# Nanobody mutations against a Pinibacter acyl-CoA thioesterase

Target, an acyl-CoA thioesterase from Pinibacter: MQEPVGDVYAHTIAVEANDIDELGHVNNIVYVRWVQEAAAAHWNYLADEETKRENAWVVVRHEIDYLSPALISDDVVAKTWVGESGGAKSVRYVDVCSATGKIFAKAKTTWCLLSAQNMRPKRIDEKMLAVLFKK

Starting nanobody, numbered sequentially along the chain: QVQLQESGGGLVQPGGSLRLSCAASGRISIGPLMSWFRQAPGKEREFVAVAGTPGGRSFYADSVQGRFTVSRDDAKNTVYLQMNSLKPEDTAVYYCAIEVGPSPRDSETYWGQGTQVTVSA

This is the structural model for those sequences.
């Protein structure tokens, strides 16, 4: 059985002082922002201007495992790729890592495709699949 | 199968500059992690820099911050390292690395053969 997955896109992230909680660690809420930023960066690279104008994505579910705390001193890379896509939904994975490969968090996010004109769900057709899995 | 070829190393005086290049060929994905590492004799390989993708920033080891600049040309699948204000401590074999694959959990890291940088008076 073949699993259709996209190639990995590496999004680099600067840790800011405001990201740090009272324990001296990156606040768990910040990882959600990073996951969404990585998704947006990858989408912006994949899609042309017309595709971006015609389509919007909204999150319907985040699943995040927090494995090791990131610190202000860490160089953070969010590595993201598209997984199973069908109907109006697309699964996206994000691994939040240090530049040297230490894993801070693993995320699985379900995105829903909307028409930008009416904000209603629309089917991920073959044209959109070609964008999401662009080689 | 990805193949990496570094170039641009050599002998340089302290304070000098070198520009390293690393060209990747074969099956390359869009937006891969591209980075530089180095290894001095008798030491472990250490991180030097990660080239940012569009919209992201580049990261540098503290020892090279402000002196080295990493960049990438995705159309040519090439990563560059501009090394300025070189010091004897920068003497090492410099390796480029590219991570490709369906996920970081199943991805492969490809390494070049390395290019020697020697900084001596």
């Amino acid at each position: 059985m073949q699993e259709p997955v996209g190639d990995v896109y590496a999004h680099t992230i600067a840790v800011e002082a405001n990201d740090i909680d009272e324990l001296g660690h990156v606040n768990n809420i910040v990882y959600v922002r990073w996951v969404q930023e990585a998704a947006a960066a990858h989408w912006n690279y994949l899609a042309d201007e017309e595709t971006k104008r015609e389509n919007a994505w909204v999150v319907v579910r985040h699943e995040i495992d927090y494995l090791s705390p990131a610190l202000i001193s860490d160089d953070v890379v969010a590595k993201t790729w598209v997984g199973e896509s069908g109907g109006a939904k697309s699964v996206r994975y994000v691994d939040v890592c240090s530049a040297t490969g230490k894993i801070f968090a693993k995320a699985k996010t379900t995105w829903c495709l909307l028409s930008a004109q009416n904000m209603r769900p629309k089917r991920i057709d073959e044209k959109m699949l070609a964008v999401l899995f662009k080689k | 199968q990805v193949q990496l070829q570094e170039s641009g190393g050599g002998l340089v005086q302290p304070g000098g500059s070198l520009r390293l290049s690393c060209a990747a060929s074969g099956r390359i994905s869009i937006g891969p992690l591209m980075s530089w590492f180095r290894q001095a004799p008798g030491k472990e390989r250490e991180f030097v820099a990660v080239a940012g993708t569009p919209g992201g920033r580049s990261f540098y080891a503290d020892s090279v911050q402000g002196r080295f600049t990493v960049s990438r040309d995705d159309a040519k699948n090439t990563v560059y390292l501009q090394m300025n204000s070189l010091k004897p401590e920068d003497t090492a074999v410099y390796y480029c690395a590219i991570e490709v694959g369906p996920s970081p959990r199943d991805s492969e890291t490809y390494w070049g053969q390395g290019t020697q940088v020697t900084v001596s008076a």

All structures and effects on binding were predicted by computer rather than measured.

## G52→D

The first variant, G52→D in the nanobody's CDR2, was predicted to bind worse than the starting design. The mutation put a short, negatively charged side chain where glycine had none. Neither nanobody could be placed reliably on the target, so there were no contacts to explain the difference. The starting sequence remained the working design.

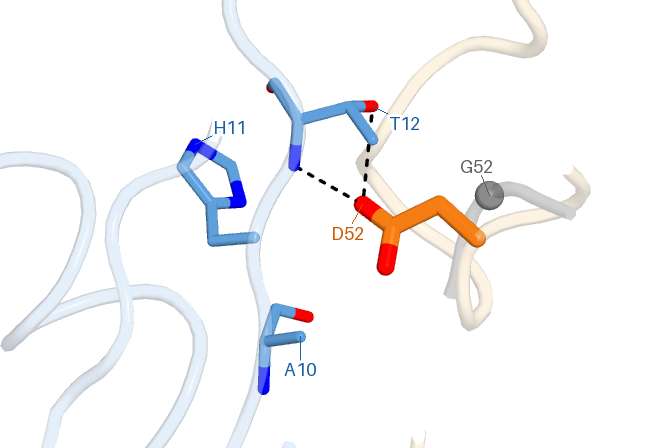
The G52→D mutation, with the old residue in gray, the new side chain in orange and target residues A10, H11 and T12 in blue. Only one of the repeated predictions is pictured each time, with dashes for its possible hydrogen bonds; the text follows the consensus of the predictions, so the two can differ.

## G52→E

G52→E, at the same position, was also disfavored by the calculation. Glutamate carries its charge one carbon farther from the backbone than aspartate does, and the binding geometry was still uncertain. The two results suggested that position 52 tolerated either negative charge or added bulk poorly, without showing which. The working design kept its glycine.

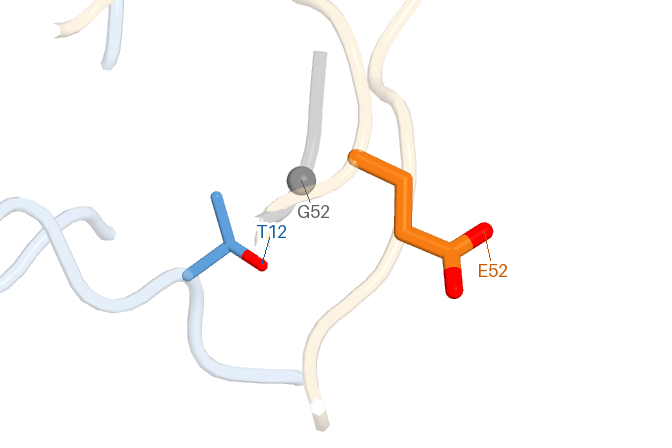
The G52→E mutation beside target residue T12.

## G31→D + T53→K

Predicted affinity decreased with G31→D + T53→K, which added a negative charge to CDR1 and a positive charge to CDR2. There was no dependable model of the complex before or after the change, and the loss could not be assigned to either mutation. Both were dropped.

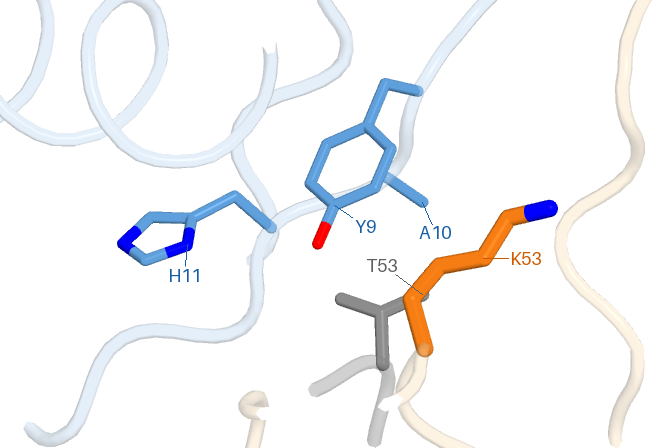
The T53→K mutation with target residues Y9, A10 and H11.

## G31→L

G31→L in CDR1 was predicted to be roughly neutral. The contacts of the original glycine were unknown, while the new leucine lay against target Y9. An aliphatic side chain is a reasonable partner for an aromatic ring, but this contact brought no clear net gain, and the mutation was not carried forward.

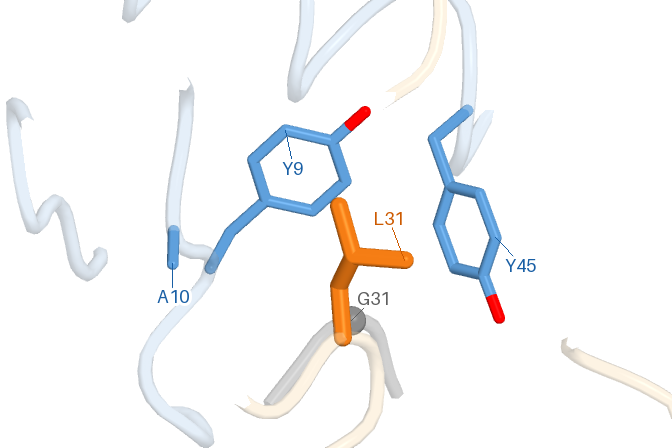
The G31→L mutation with target residues Y9, A10 and Y45.

## G55→I

The CDR2 variant G55→I came out behind the starting design in the prediction. Its position on the target was just as unresolved, so contacts offered no explanation. Glycine can adopt loop conformations that a β-branched residue such as isoleucine resists, and losing that freedom may have been the cost. The working design was unchanged.

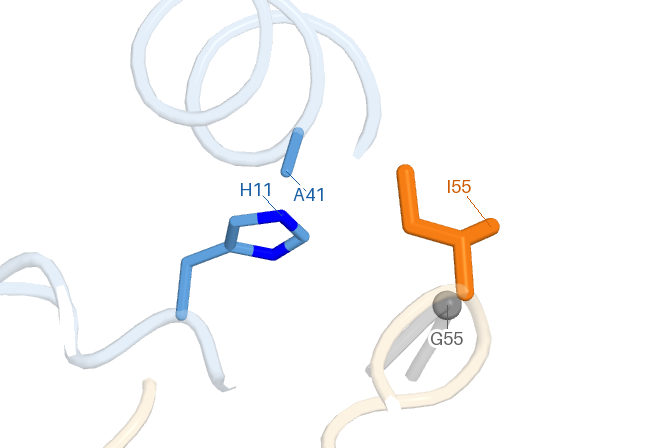
The G55→I mutation with target residues H11 and A41.

## R57→K

R57→K in CDR2 was favored by the calculation. Unlike the starting design, this variant had a defined place on the target, where K57 made a hydrogen bond through its backbone to target T12 and rested against target A14.

The mutation kept the positive charge but exchanged arginine's broad guanidinium group for a compact amine. Because the hydrogen bond came from the backbone, lysine may have helped indirectly, by letting the loop settle beside the target strand. Without a reliable structure for the arginine, this remained an inference. The variant became the working design.

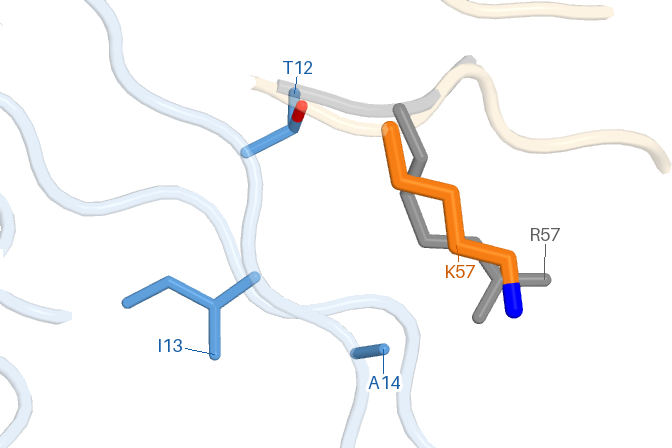
The R57→K mutation with target residues T12, I13 and A14.

## P102→L

Adding P102→L in CDR3 increased predicted affinity. The proline had only grazed target G6, D7, V8 and W81, and the leucine made similarly faint contact with G6 and D7, so local packing did not account for the gain.

A change appeared in CDR2 instead, where binder K57 gained a hydrogen bond between its own backbone and that of target T12. Removing the rigid proline may have let the nanobody adjust its seating along the strand. The working design now carried R57→K + P102→L.

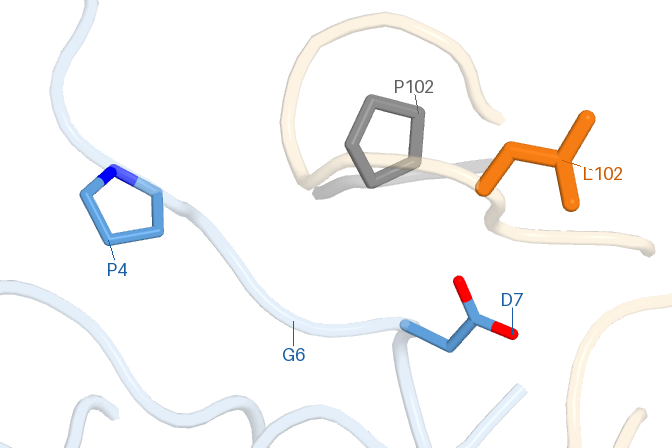
The P102→L mutation with target residues P4, G6 and D7.

## I30→S + T53→W

The variant I30→S + T53→W was predicted to bind far worse than the working design. In CDR1, I30 had made a backbone hydrogen bond to target D7 and had packed against target Y9, Y45, K134 and K135. Of these partners the serine kept only Y45, which it touched and hydrogen-bonded through its backbone.

In CDR2, W53 made the same kinds of contact as the threonine, lying against target Y9 and hydrogen-bonding to the backbone of target A10. Lost contacts at position 30 or strain from fitting a large indole at position 53 could have contributed, but this variant could not separate them. It was discarded.

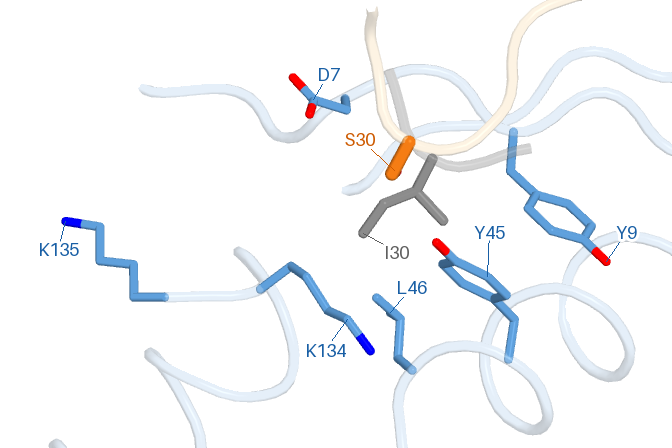
The I30→S mutation with target residues D7, Y9, Y45, L46, K134 and K135.

## I30→Y

I30→Y was predicted to be deleterious. The tyrosine still reached target Y45 and K134, but it lacked the isoleucine's backbone hydrogen bond to target D7 and its packing against Y9 and K135. The larger side chain thus engaged less of the target, perhaps because the ring held CDR1 away from the loop around D7. The working design stayed as it was.

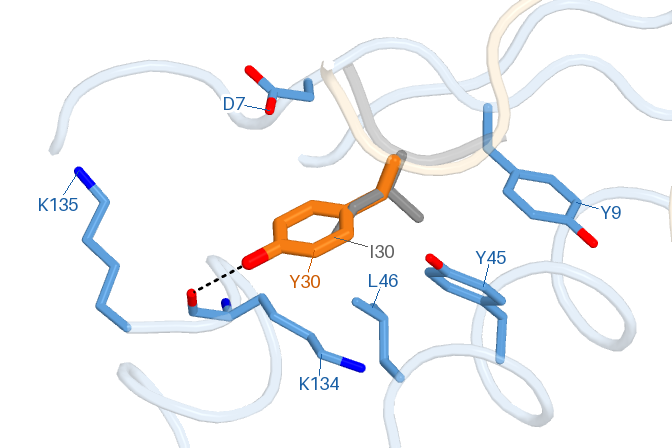
The I30→Y mutation with target residues D7, Y9, Y45, L46, K134 and K135.

## I30→S + V100→N

I30→S + V100→N came out ahead in the prediction. S30 gave up the isoleucine's packing against target Y9, K134 and K135, but it preserved the contact with Y45 and the backbone hydrogen bond to D7. It also added a backbone hydrogen bond to Y45 and a side-chain hydrogen bond to D7, an acidic residue well suited to a small hydroxyl donor. In CDR3, neither V100 nor N100 touched the target consistently. Elsewhere, binder K57 gained contact with target I13.

The new hydrogen bonds offered a plausible explanation, although an indirect effect of N100 could not be excluded. Since serine was tolerated here, W53 became the likelier cause of the earlier large loss, but none of these mutations was tested alone. Both I30→S and V100→N joined the working design.

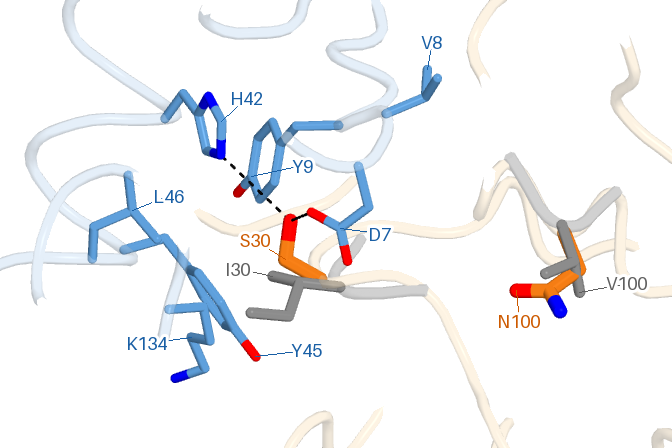
The I30→S + V100→N mutations with target residues including D7, V8, Y9 and Y45.

## S29→V

The calculation disfavored S29→V in CDR1. Valine sat against target D7 as the serine had, but the neighboring binder residue S30 lost both its backbone and its side-chain hydrogen bonds to D7. Binder P104 also lost contact with target V5. The branched, nonpolar side chain may have shifted CDR1 enough to disturb these interactions while keeping its own. S29 was retained.

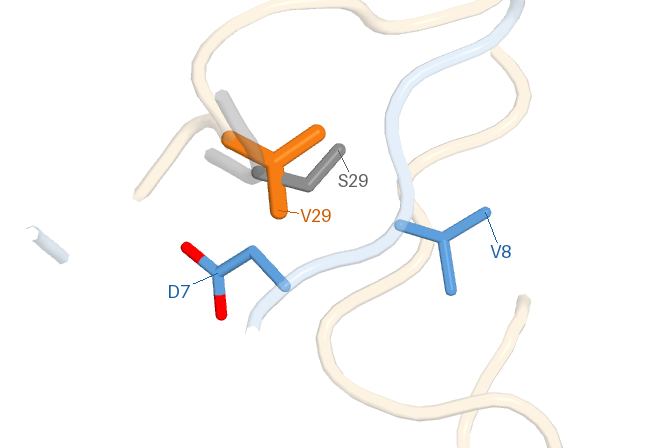
The S29→V mutation with target residues D7 and V8.

## S29→H + F59→W

Predicted affinity decreased sharply with S29→H + F59→W. In the working design, S29 lay against target D7, and F59 in CDR2 covered target T12, I13, D75 and V76. With both enlarged, the nanobody no longer had a reliable position on the target.

Histidine may have crowded the region around D7, or tryptophan may have been too large for the surface that held the phenyl ring. Their effects could not be told apart, and neither mutation was kept.

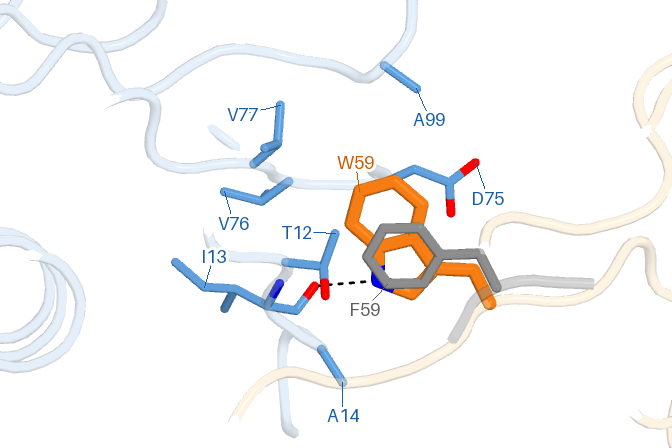
The F59→W mutation with target residues including T12, I13, D75 and V76.

## G52→F + F59→E

The CDR2 pair G52→F + F59→E was predicted to be strongly deleterious, and it too left the complex without a trustworthy arrangement. G52 had just brushed target T12, so a phenyl ring there may have run into the strand. A shortage of room would also fit the earlier results with aspartate and glutamate.

At position 59, glutamate replaced the ring that had covered target T12, I13, D75 and V76, and would have brought a negative charge near the acidic D75. Either mutation could have caused the loss, and the working design took neither.

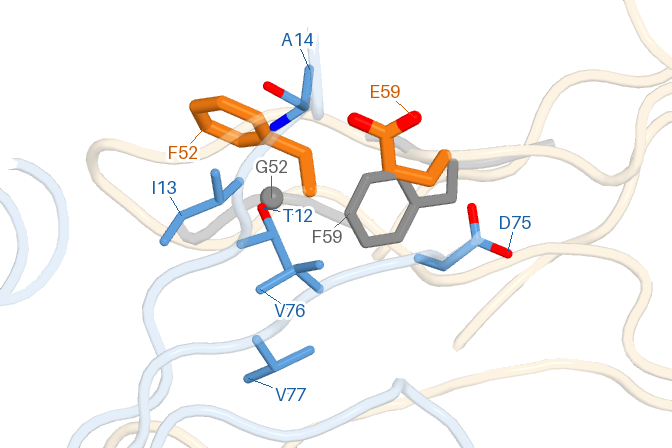
The G52→F + F59→E mutations with target residues T12, I13, A14, D75, V76 and V77.

## S58→N

S58→N in CDR2 was predicted to be beneficial. Neither serine nor asparagine made a lasting contact with the target, so the contacts did not explain the gain. Position 58 lay between the binder's interface residues K57 and F59, which made an effect on the shape of that segment conceivable. The mutation was added to the working design.

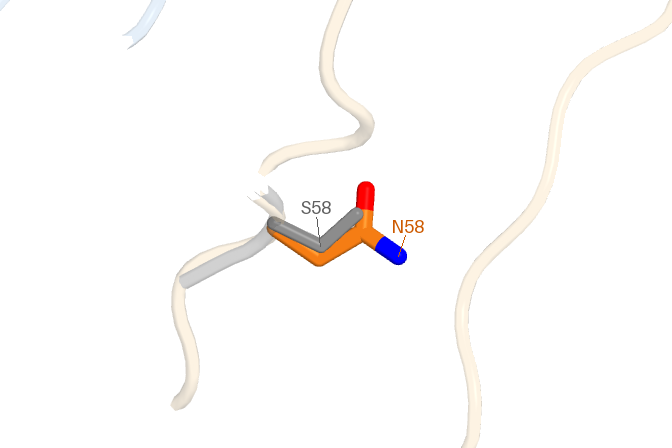
The S58→N mutation, with no target residue near enough to be drawn.

## G101→N + L102→F

The CDR3 variant G101→N + L102→F came out behind in the prediction. N101 preserved the glycine's main-chain hydrogen bond with the backbone of target V8 and added packing against that residue. F102 skimmed target G6 and D7, where the leucine had lightly touched only D7.

These contacts gave no evident reason for the decrease. The larger side chains may have strained the loop, but neither could be singled out, and both were dropped.

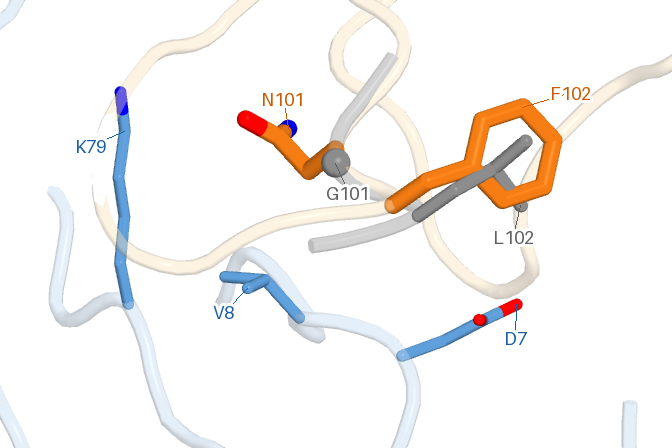
The G101→N + L102→F mutations with target residues D7, V8 and K79.

## Final design: I30→S + R57→K + S58→N + V100→N + P102→L

The best design overall was the working design reached with S58→N. It was predicted to bind far better than the starting nanobody, and its interface was modelled with confidence.

Final sequence: QVQLQESGGGLVQPGGSLRLSCAASGRISSGPLMSWFRQAPGKEREFVAVAGTPGGKNFYADSVQGRFTVSRDDAKNTVYLQMNSLKPEDTAVYYCAIENGLSPRDSETYWGQGTQVTVSA

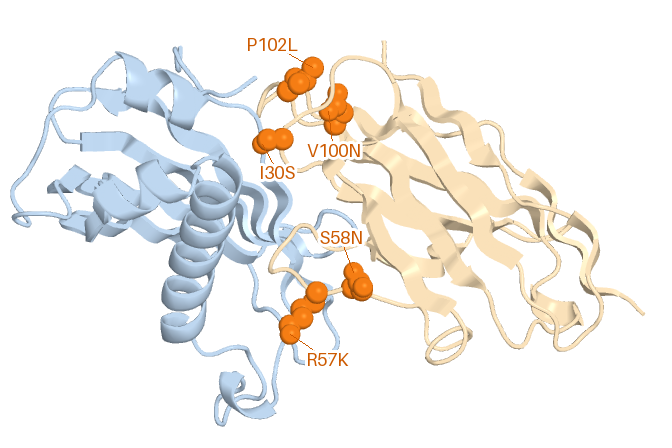
The whole final complex, with the target in pale blue, the binder in pale orange and the side chains that differ from the start as orange spheres.

## What the predictions favored for this target

The predictions favored a binder that followed the target's N-terminal loop and strand, from V5 to A14, and held them largely through backbone hydrogen bonds. Binder G101, G31 and K57 paired main chain to main chain with target V8, A10 and T12, respectively. Binder T53 bonded to the backbone of target A10, and the backbone of binder P54 bonded to target Y9.

Nonpolar side chains supported this pairing. Binder F59 covered target T12, I13, D75 and V76, binder L33 met target A10 and V77, and binder P104 lay against target V5, V8 and W81. Small polar residues suited the region around target D7, with S29 touching it and S30, introduced together with N100, hydrogen-bonding to it. The binder's acidic E99 formed a salt bridge with target K79. The calculation also preferred lysine to arginine at binder position 57, and it favored N58 and L102 despite their having little or no direct contact.

The changes to avoid mostly added bulk or charge near these contacts: acidic residues at binder position 52, isoleucine at 55, valine at 29 and tyrosine at 30. The largest predicted losses came from pairs that replaced F59 or put tryptophan at 53, which made phenylalanine and threonine the safer choices there, although neither position was tested alone.